# Side-chain replacements in a minibinder against a fimbrial protein

The target was a putative mannose-resistant/Proteus-like fimbrial protein from Enterobacterales.

Target sequence: MKVSKLAIIAVLGVISYGATAATGNNGKITFNGEVVDSPCNLAPGQDGMDVKVPFGQLSLSQLNANVVTAKKFQIHLENCNLTGKTADITFASTDLLSGKNLLTTHGAATGLGIAISGIIFGTAKPIIGMNPTGDNILTYTAEAKKADTATNVTVGNFEATTNFVIAYK

The starting design was a 69-residue minibinder: DDDDDDDDAAFRKLLLLAMLLMQEFNRRKGGGEKEQRALMRAARKALKKMAGKDGDDRHVQFGWVRIVS

In silico complex, binder last:
Amino acid sequence: MKVSKLAIIAVLGVISYGATAATGNNGKITFNGEVVDSPCNLAPGQDGMDVKVPFGQLSLSQLNANVVTAKKFQIHLENCNLTGKTADITFASTDLLSGKNLLTTHGAATGLGIAISGIIFGTAKPIIGMNPTGDNILTYTAEAKKADTATNVTVGNFEATTNFVIAYK
Amino acid sequence: DDDDDDDDAAFRKLLLLAMLLMQEFNRRKGGGEKEQRALMRAARKALKKMAGKDGDDRHVQFGWVRIVS
Repeated sequence: MKVSKLAIIAVLGVISYGATAATGNNGKITFNGEVVDSPCNLAPGQDGMDVKVPFGQLSLSQLNANVVTAKKFQIHLENCNLTGKTADITFASTDLLSGKNLLTTHGAATGLGIAISGIIFGTAKPIIGMNPTGDNILTYTAEAKKADTATNVTVGNFEATTNFVIAYK
Repeated sequence: DDDDDDDDAAFRKLLLLAMLLMQEFNRRKGGGEKEQRALMRAARKALKKMAGKDGDDRHVQFGWVRIVS
């Protein structure tokens, strides 16, 4: 894709410059944000922009018996004005277990994968039932499961990631 | 009718490409909050530019989900 190389290079350059860390954050209060032209504001931090889903400890025997462990997580949209608009969400990752619609996990544990209930990675899903004004809380369920019935899960830690985009029309 | 569907389909493909590139960049740099915000701004700007004259009608917001043990 020849046309986007300059945009990608510019993004990489900006990220590299941001590595000059301000080590004096002790004793300082920093106010950060962004003004956007969007029907809703995505909540900062773990409420929206960078959601963390802790599964804690999972039972090896239950995973190997094909029992799914599920954890709900939320994406908070704030100060919406959706009059006459619709929204959808897409979850995507470069790191999927081929043909299984599961996120690849990294860490010591092997043989498991991560799904999001009702989500096909890379495919937009309409967001239904949103309040046209005010706040909206989107709730999804992450599922940890045995990736292949023929291969046992092994013990250890795990981590997986996906990004998402919410598109308004 | 078909023109609207074609434009939306083209936008969706571009959006998915942007999502995957953002994820790959964040993985390589070990991105912190500042780097993530800069990446989001760059992606929104690029998508608006490439979506054509009516880019203001196409609003997007990006985020990440990290699943941990």

The site lay mainly along two target strands, one around Asp50 to Pro54 and the other from Glu159 to Lys169. The binder's C-terminal strand paired with both through backbone hydrogen bonds, while its two helices met the neighboring surface. All structures and effects on binding described here were computed, not measured. Each step made one or two replacements in the best design so far, called the template, and was judged against it.

## Step 1: V68S

V68S left predicted binding about unchanged. Val68, near the end of the binder strand, had rested against target Lys52, Pro54 and Glu159. Serine gave up these contacts but kept the backbone hydrogen bonds to target Val53 and Phe55, suggesting that the main chain did most of the work here. The template kept valine.

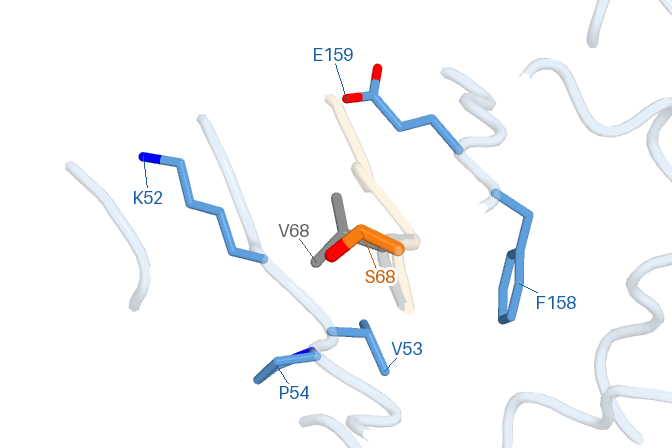
V68S near target Lys52, Pro54 and Glu159, with the old side chain in gray, the new one in orange and target residues in blue. Only one of the repeated predictions is pictured each time, with dashes for its possible hydrogen bonds; the description keeps to bonds found in a majority of the models.

## Step 2: D57Y and V68S

The D57Y, V68S form was predicted to grip the target less tightly and was set aside. Binder Asp57, in the loop before the strand, had only grazed target Tyr168 and Lys169. The variant could not be placed reliably on the target, so contacts offered no explanation. Because V68S alone had been neutral, the tyrosine or the combination was probably responsible.

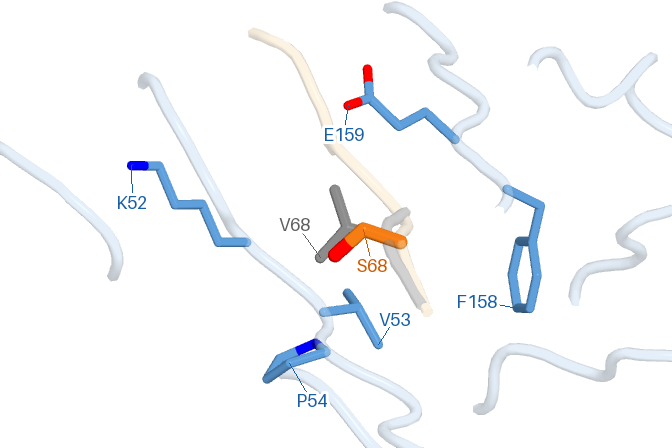
V68S, one of the paired replacements, beside target Lys52, Pro54 and Glu159.

## Step 3: L39A

L39A strengthened the modelled association and entered the template. Neither leucine nor alanine at this position in the second helix made lasting contact with the target. Elsewhere, binder Met22 gained contact with target Asn163, and binder Leu20 lost contact with target Ser93. The smaller side chain may have let the helices settle differently, although the contacts did not establish a cause.

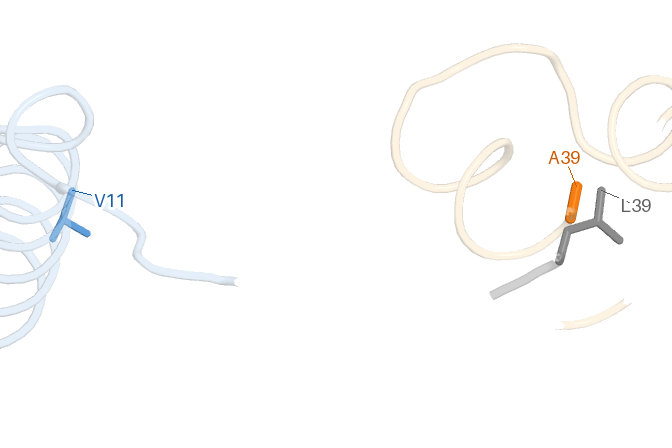
L39A, shown with target Val11.

## Step 4: V68I

The V68I variant was predicted to bind worse than the template and was dropped. Isoleucine preserved the backbone pairing and the contact with target Pro54, but lost that with Glu159. Serine had lost the same contact without penalty, so a likelier explanation was that the larger side chain fitted this end of the strand less well.

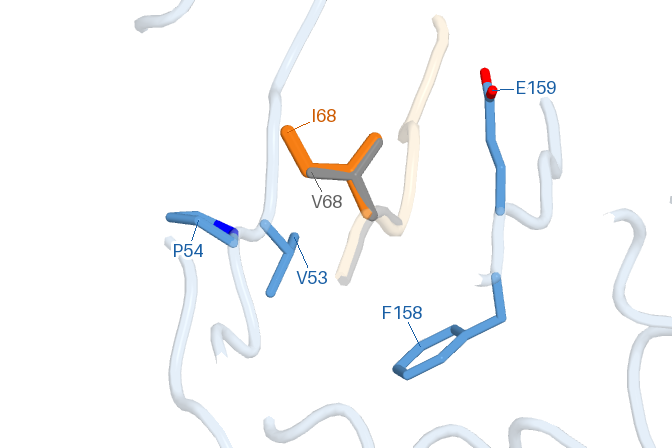
V68I near target Val53, Pro54 and Glu159.

## Step 5: Q23N and W64S

With Q23N and W64S, computed binding fell sharply, and neither was kept. Gln23, in the binder's first helix, had hydrogen-bonded to target Ala92 and Thr94 and touched Ser93 and Asn163. The shorter asparagine retained only a bond to Thr94.

In the binder strand, Ser64 kept the backbone pairing with target Met49 and Val51, but exchanged tryptophan's contact with target Asn163 for a hydrogen bond to Asp50. Either the shorter amide or the missing ring could have caused the decline.

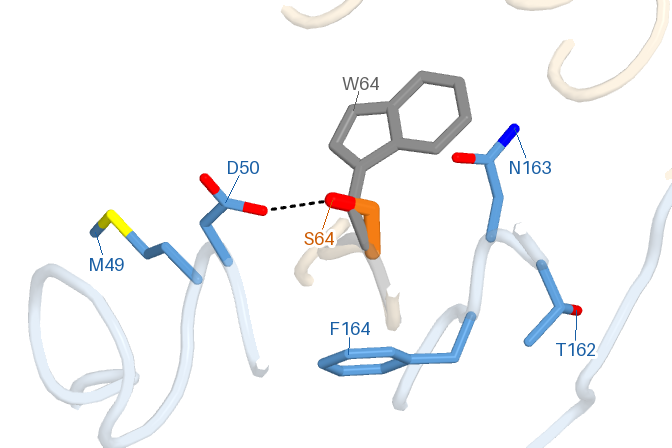
W64S among target Met49, Asp50 and Asn163.

## Step 6: R58W

For the binder carrying R58W, predicted association was favored over the template, and the replacement was adopted. Arginine in this loop had scarcely reached target Tyr168 and Lys169, whereas tryptophan lay against Ala167 and Lys169. Binder Asp57 also came into contact with that lysine. A broad aromatic ring can cover an alanine methyl group and the hydrocarbon part of a lysine, which plausibly suited this patch better than another positive charge.

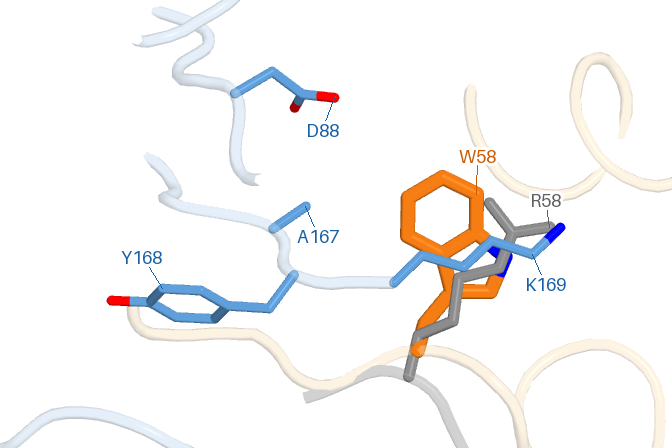
R58W beside target Ala167, Tyr168 and Lys169.

## Step 7: R12D

R12D greatly weakened predicted binding and was rejected. Arg12, in the binder's first helix, had formed a salt bridge with target Asp88. Aspartate, short and negative, could not replace it and merely brushed target Ala124 and Lys169. The salt bridge from binder Asp8 to target Lys169 also disappeared, as did some contacts of binder Met19. The charge reversal appeared to disturb the seating of the helix.

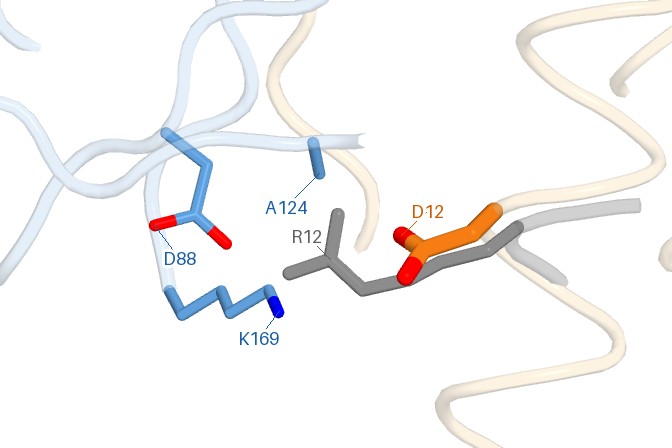
R12D with target Asp88, Ala124 and Lys169.

## Step 8: D57E and R66N

The D57E, R66N form gripped the target more tightly in the prediction and became the template. Binder Glu57, one methylene longer than aspartate, added a salt bridge to target Lys169. In the binder strand, Asn66 traded arginine's salt bridge with target Asp50 for hydrogen bonds to Asp50 and Thr161, linking both flanking target strands. Either change could have helped, and their contributions were not separated.

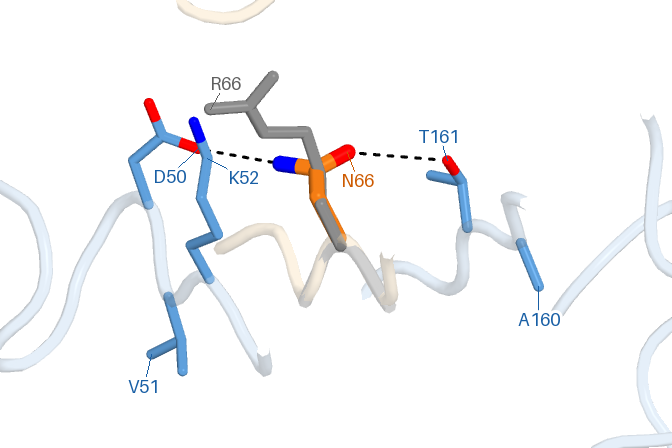
R66N with target Asp50, Lys52 and Thr161.

## Step 9: N26Q and Q61D

Together, N26Q and Q61D severely weakened the modelled association and were discarded. Position 26, in the binder's first helix, had no persistent target contact in either form. Gln61, in the strand, had hydrogen-bonded to target Ser38, Tyr168 and the backbone of Cys40. Aspartate lost the Cys40 bond and put a charge against the nonpolar target Leu42, a plausible penalty. However, binder Gln23 also lost its contacts with target Ala92 and Asn163, so an effect of nearby N26Q could not be excluded.

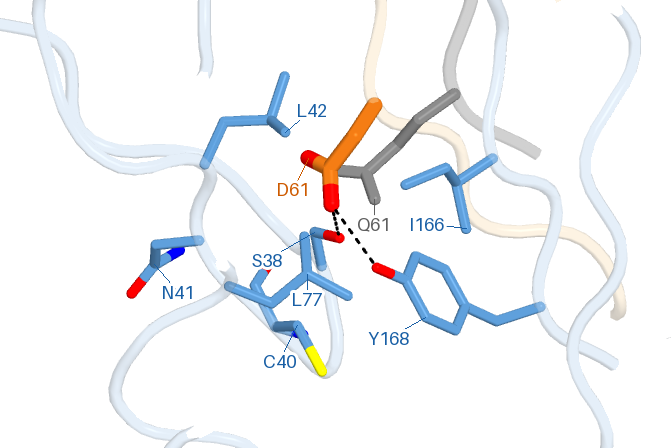
Q61D among target Ser38, Cys40, Leu42 and Tyr168.

## Step 10: V68S

Made in the updated template, V68S was predicted to bind about equally well and was not adopted. Serine again gave up contact with target Lys52 and Pro54 while preserving the backbone pairing. This supported the inference that valine's side-chain packing contributed little.

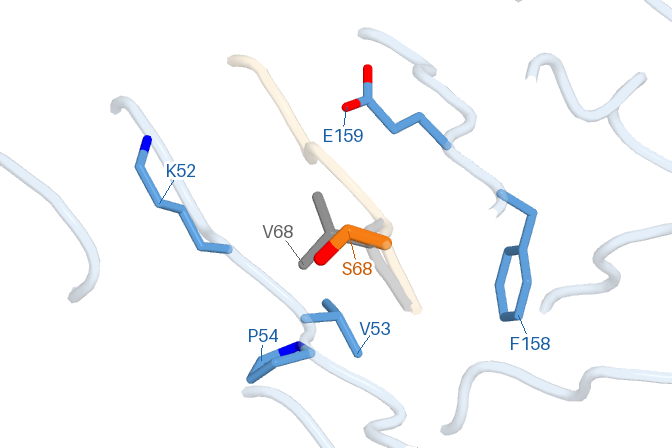
V68S alongside target Lys52, Val53 and Pro54.

## Step 11: R44Q and Q61N

When R44Q and Q61N were made, expected binding dropped steeply, so the template stood. Arg44, in the binder's second helix, had formed a salt bridge with target Glu34 and leaned on Val36; neutral glutamine hardly reached Glu34. Binder Asn61 retained glutamine's hydrogen-bond partners, including target Cys40. The lost salt bridge was thus the more visible explanation, but shortening residue 61 might also have mattered.

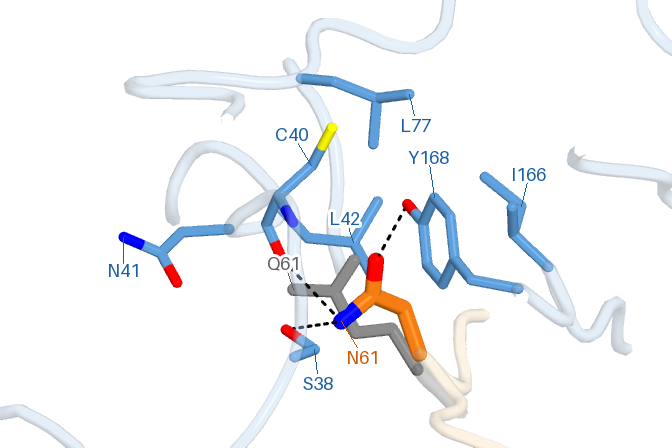
Q61N with target Ser38, Cys40, Leu42 and Tyr168.

## Step 12: F62I

With F62I, computed association was strongly disfavored, and phenylalanine was retained. Phe62, in the binder strand, had rested on target Val165, a residue also contacted by binder Leu15, Met19 and Val60. No dependable bound arrangement emerged for the variant, so its contacts could not be compared. The flat ring may have filled this hydrophobic cluster in a way that branched isoleucine could not.

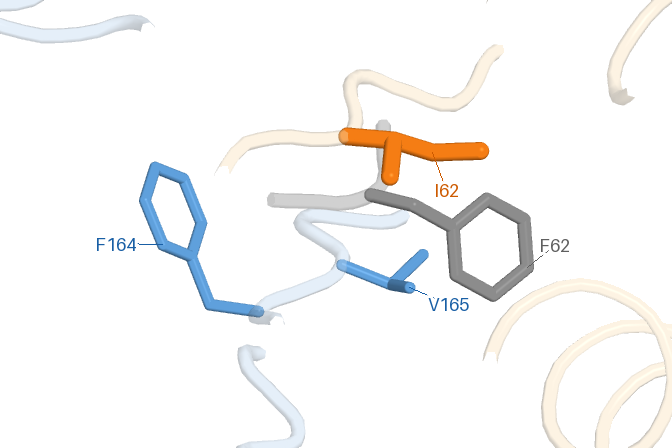
F62I beside target Phe164 and Val165.

## Step 13: W64S and V68S

W64S with V68S left predicted binding much weaker, and the pair was rejected. Binder Ser64 again hydrogen-bonded to target Asp50, but tryptophan's packing against target Thr161 and Asn163 was gone. Binder Met22 also lost contact with Asn163. Since V68S alone had been neutral in this template, W64S was the likely cause: a small polar group apparently could not make up for the ring's broad surface.

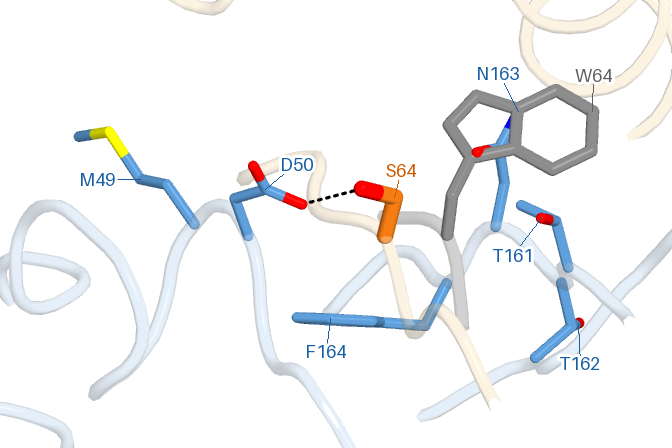
W64S near target Asp50, Thr161 and Asn163.

## Step 14: Q23N

The Q23N form was predicted to hold the target about as tightly as the template, which kept glutamine. Asparagine touched target Ser93 and Thr94 but lacked glutamine's hydrogen bonds to Ala92, Thr94 and Asn163. Such bonds may yield little net benefit when water can replace them. Although the template had since changed, this result also pointed to W64S as the main liability in step 5.

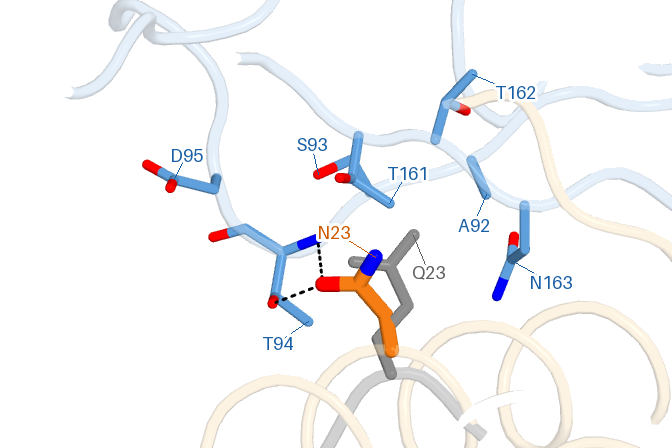
Q23N beside target Ala92, Ser93, Thr94 and Asn163.

## Step 15: E33K and V68S

E33K with V68S weakened the computed association and was not carried forward. Glu33, in the binder's second helix, had sat close to the like-charged target Asp50. Lysine removed that apparent repulsion but made only marginal contact and no salt bridge. Binder Ser68 kept its backbone pairing, while binder Gln23 lost contacts with target Ala92 and Asn163. The neutrality of V68S alone implicated E33K or the combination, but the contacts did not clearly explain the loss.

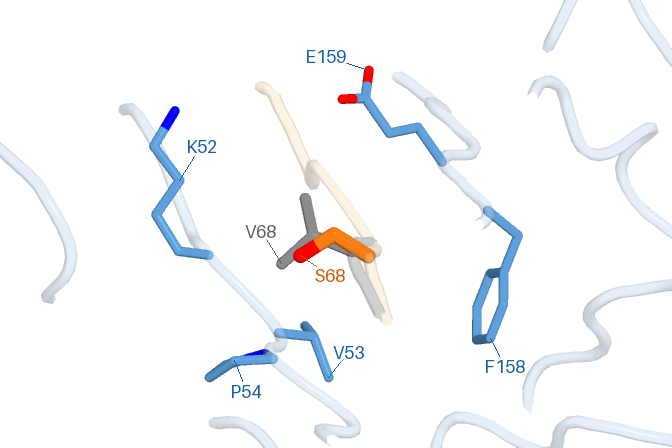
V68S, made together with E33K, near target Lys52, Pro54 and Glu159.

## Step 16: L15P

The L15P variant was predicted to bind far worse and was discarded. Proline kept leucine's contact with target Val165 and added Ala167, and binder Phe11 gained contacts nearby. However, binder Met19 lost its backbone hydrogen bond to target Asn163, and binder Leu20 left target Thr94. Proline lacks the amide hydrogen that a helix needs, so distortion of the first helix probably outweighed the added contacts.

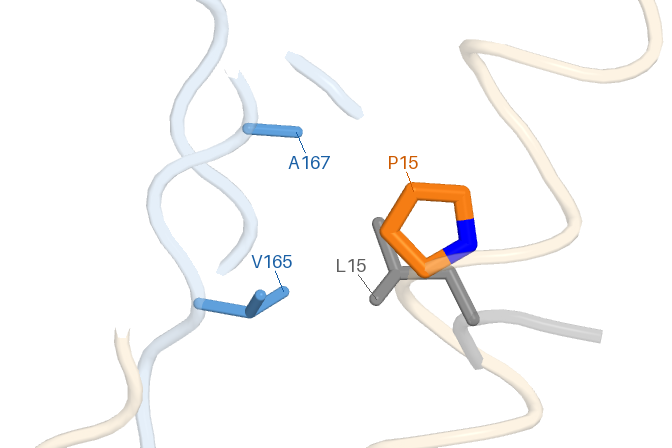
L15P with target Val165 and Ala167.

## The design with L39A, D57E, R58W and R66N

The best design was the template established in step 8: DDDDDDDDAAFRKLLLLAMLLMQEFNRRKGGGEKEQRAAMRAARKALKKMAGKDGDEWHVQFGWVNIVS

It carried L39A, D57E, R58W and R66N. Its interface was modelled with confidence, and its predicted binding was far better than that of the starting design.

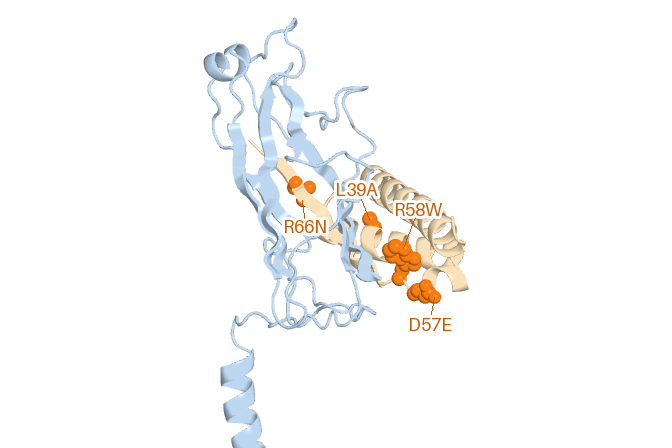
The final complex, with the target in pale blue, the binder in pale orange and side chains that differ from the start as orange spheres.

## What the predictions favored

The predictions favored a binder strand, His59 to Ser69, paired along its backbone with both target strands. They preferred aromatic side chains at binder position 62, against target Val165, and position 64, against target Thr161 and Asn163. Glutamine remained the safest choice at 61, although shorter residues were tested only alongside other replacements. Binder Met19, Val65 and Ile67 made extensive nonpolar contacts but were never varied.

Around the strand, the predictions favored binder Arg12 opposite target Asp88, Trp58 against target Ala167 and Lys169, and probably Arg44 opposite target Glu34. Binder Glu57 and Asn66 were favored as a pair, and alanine was preferred to leucine at 39, which had no lasting target contact. Serine at 68 and asparagine at 23 were tolerated.

The changes to avoid were a negative charge at binder position 12, proline at 15 in the first helix, loss of the rings at 62 or 64, and the bulkier isoleucine at 68. Tyrosine at 57 and lysine at 33 also appeared unfavorable, though each was seen only together with V68S.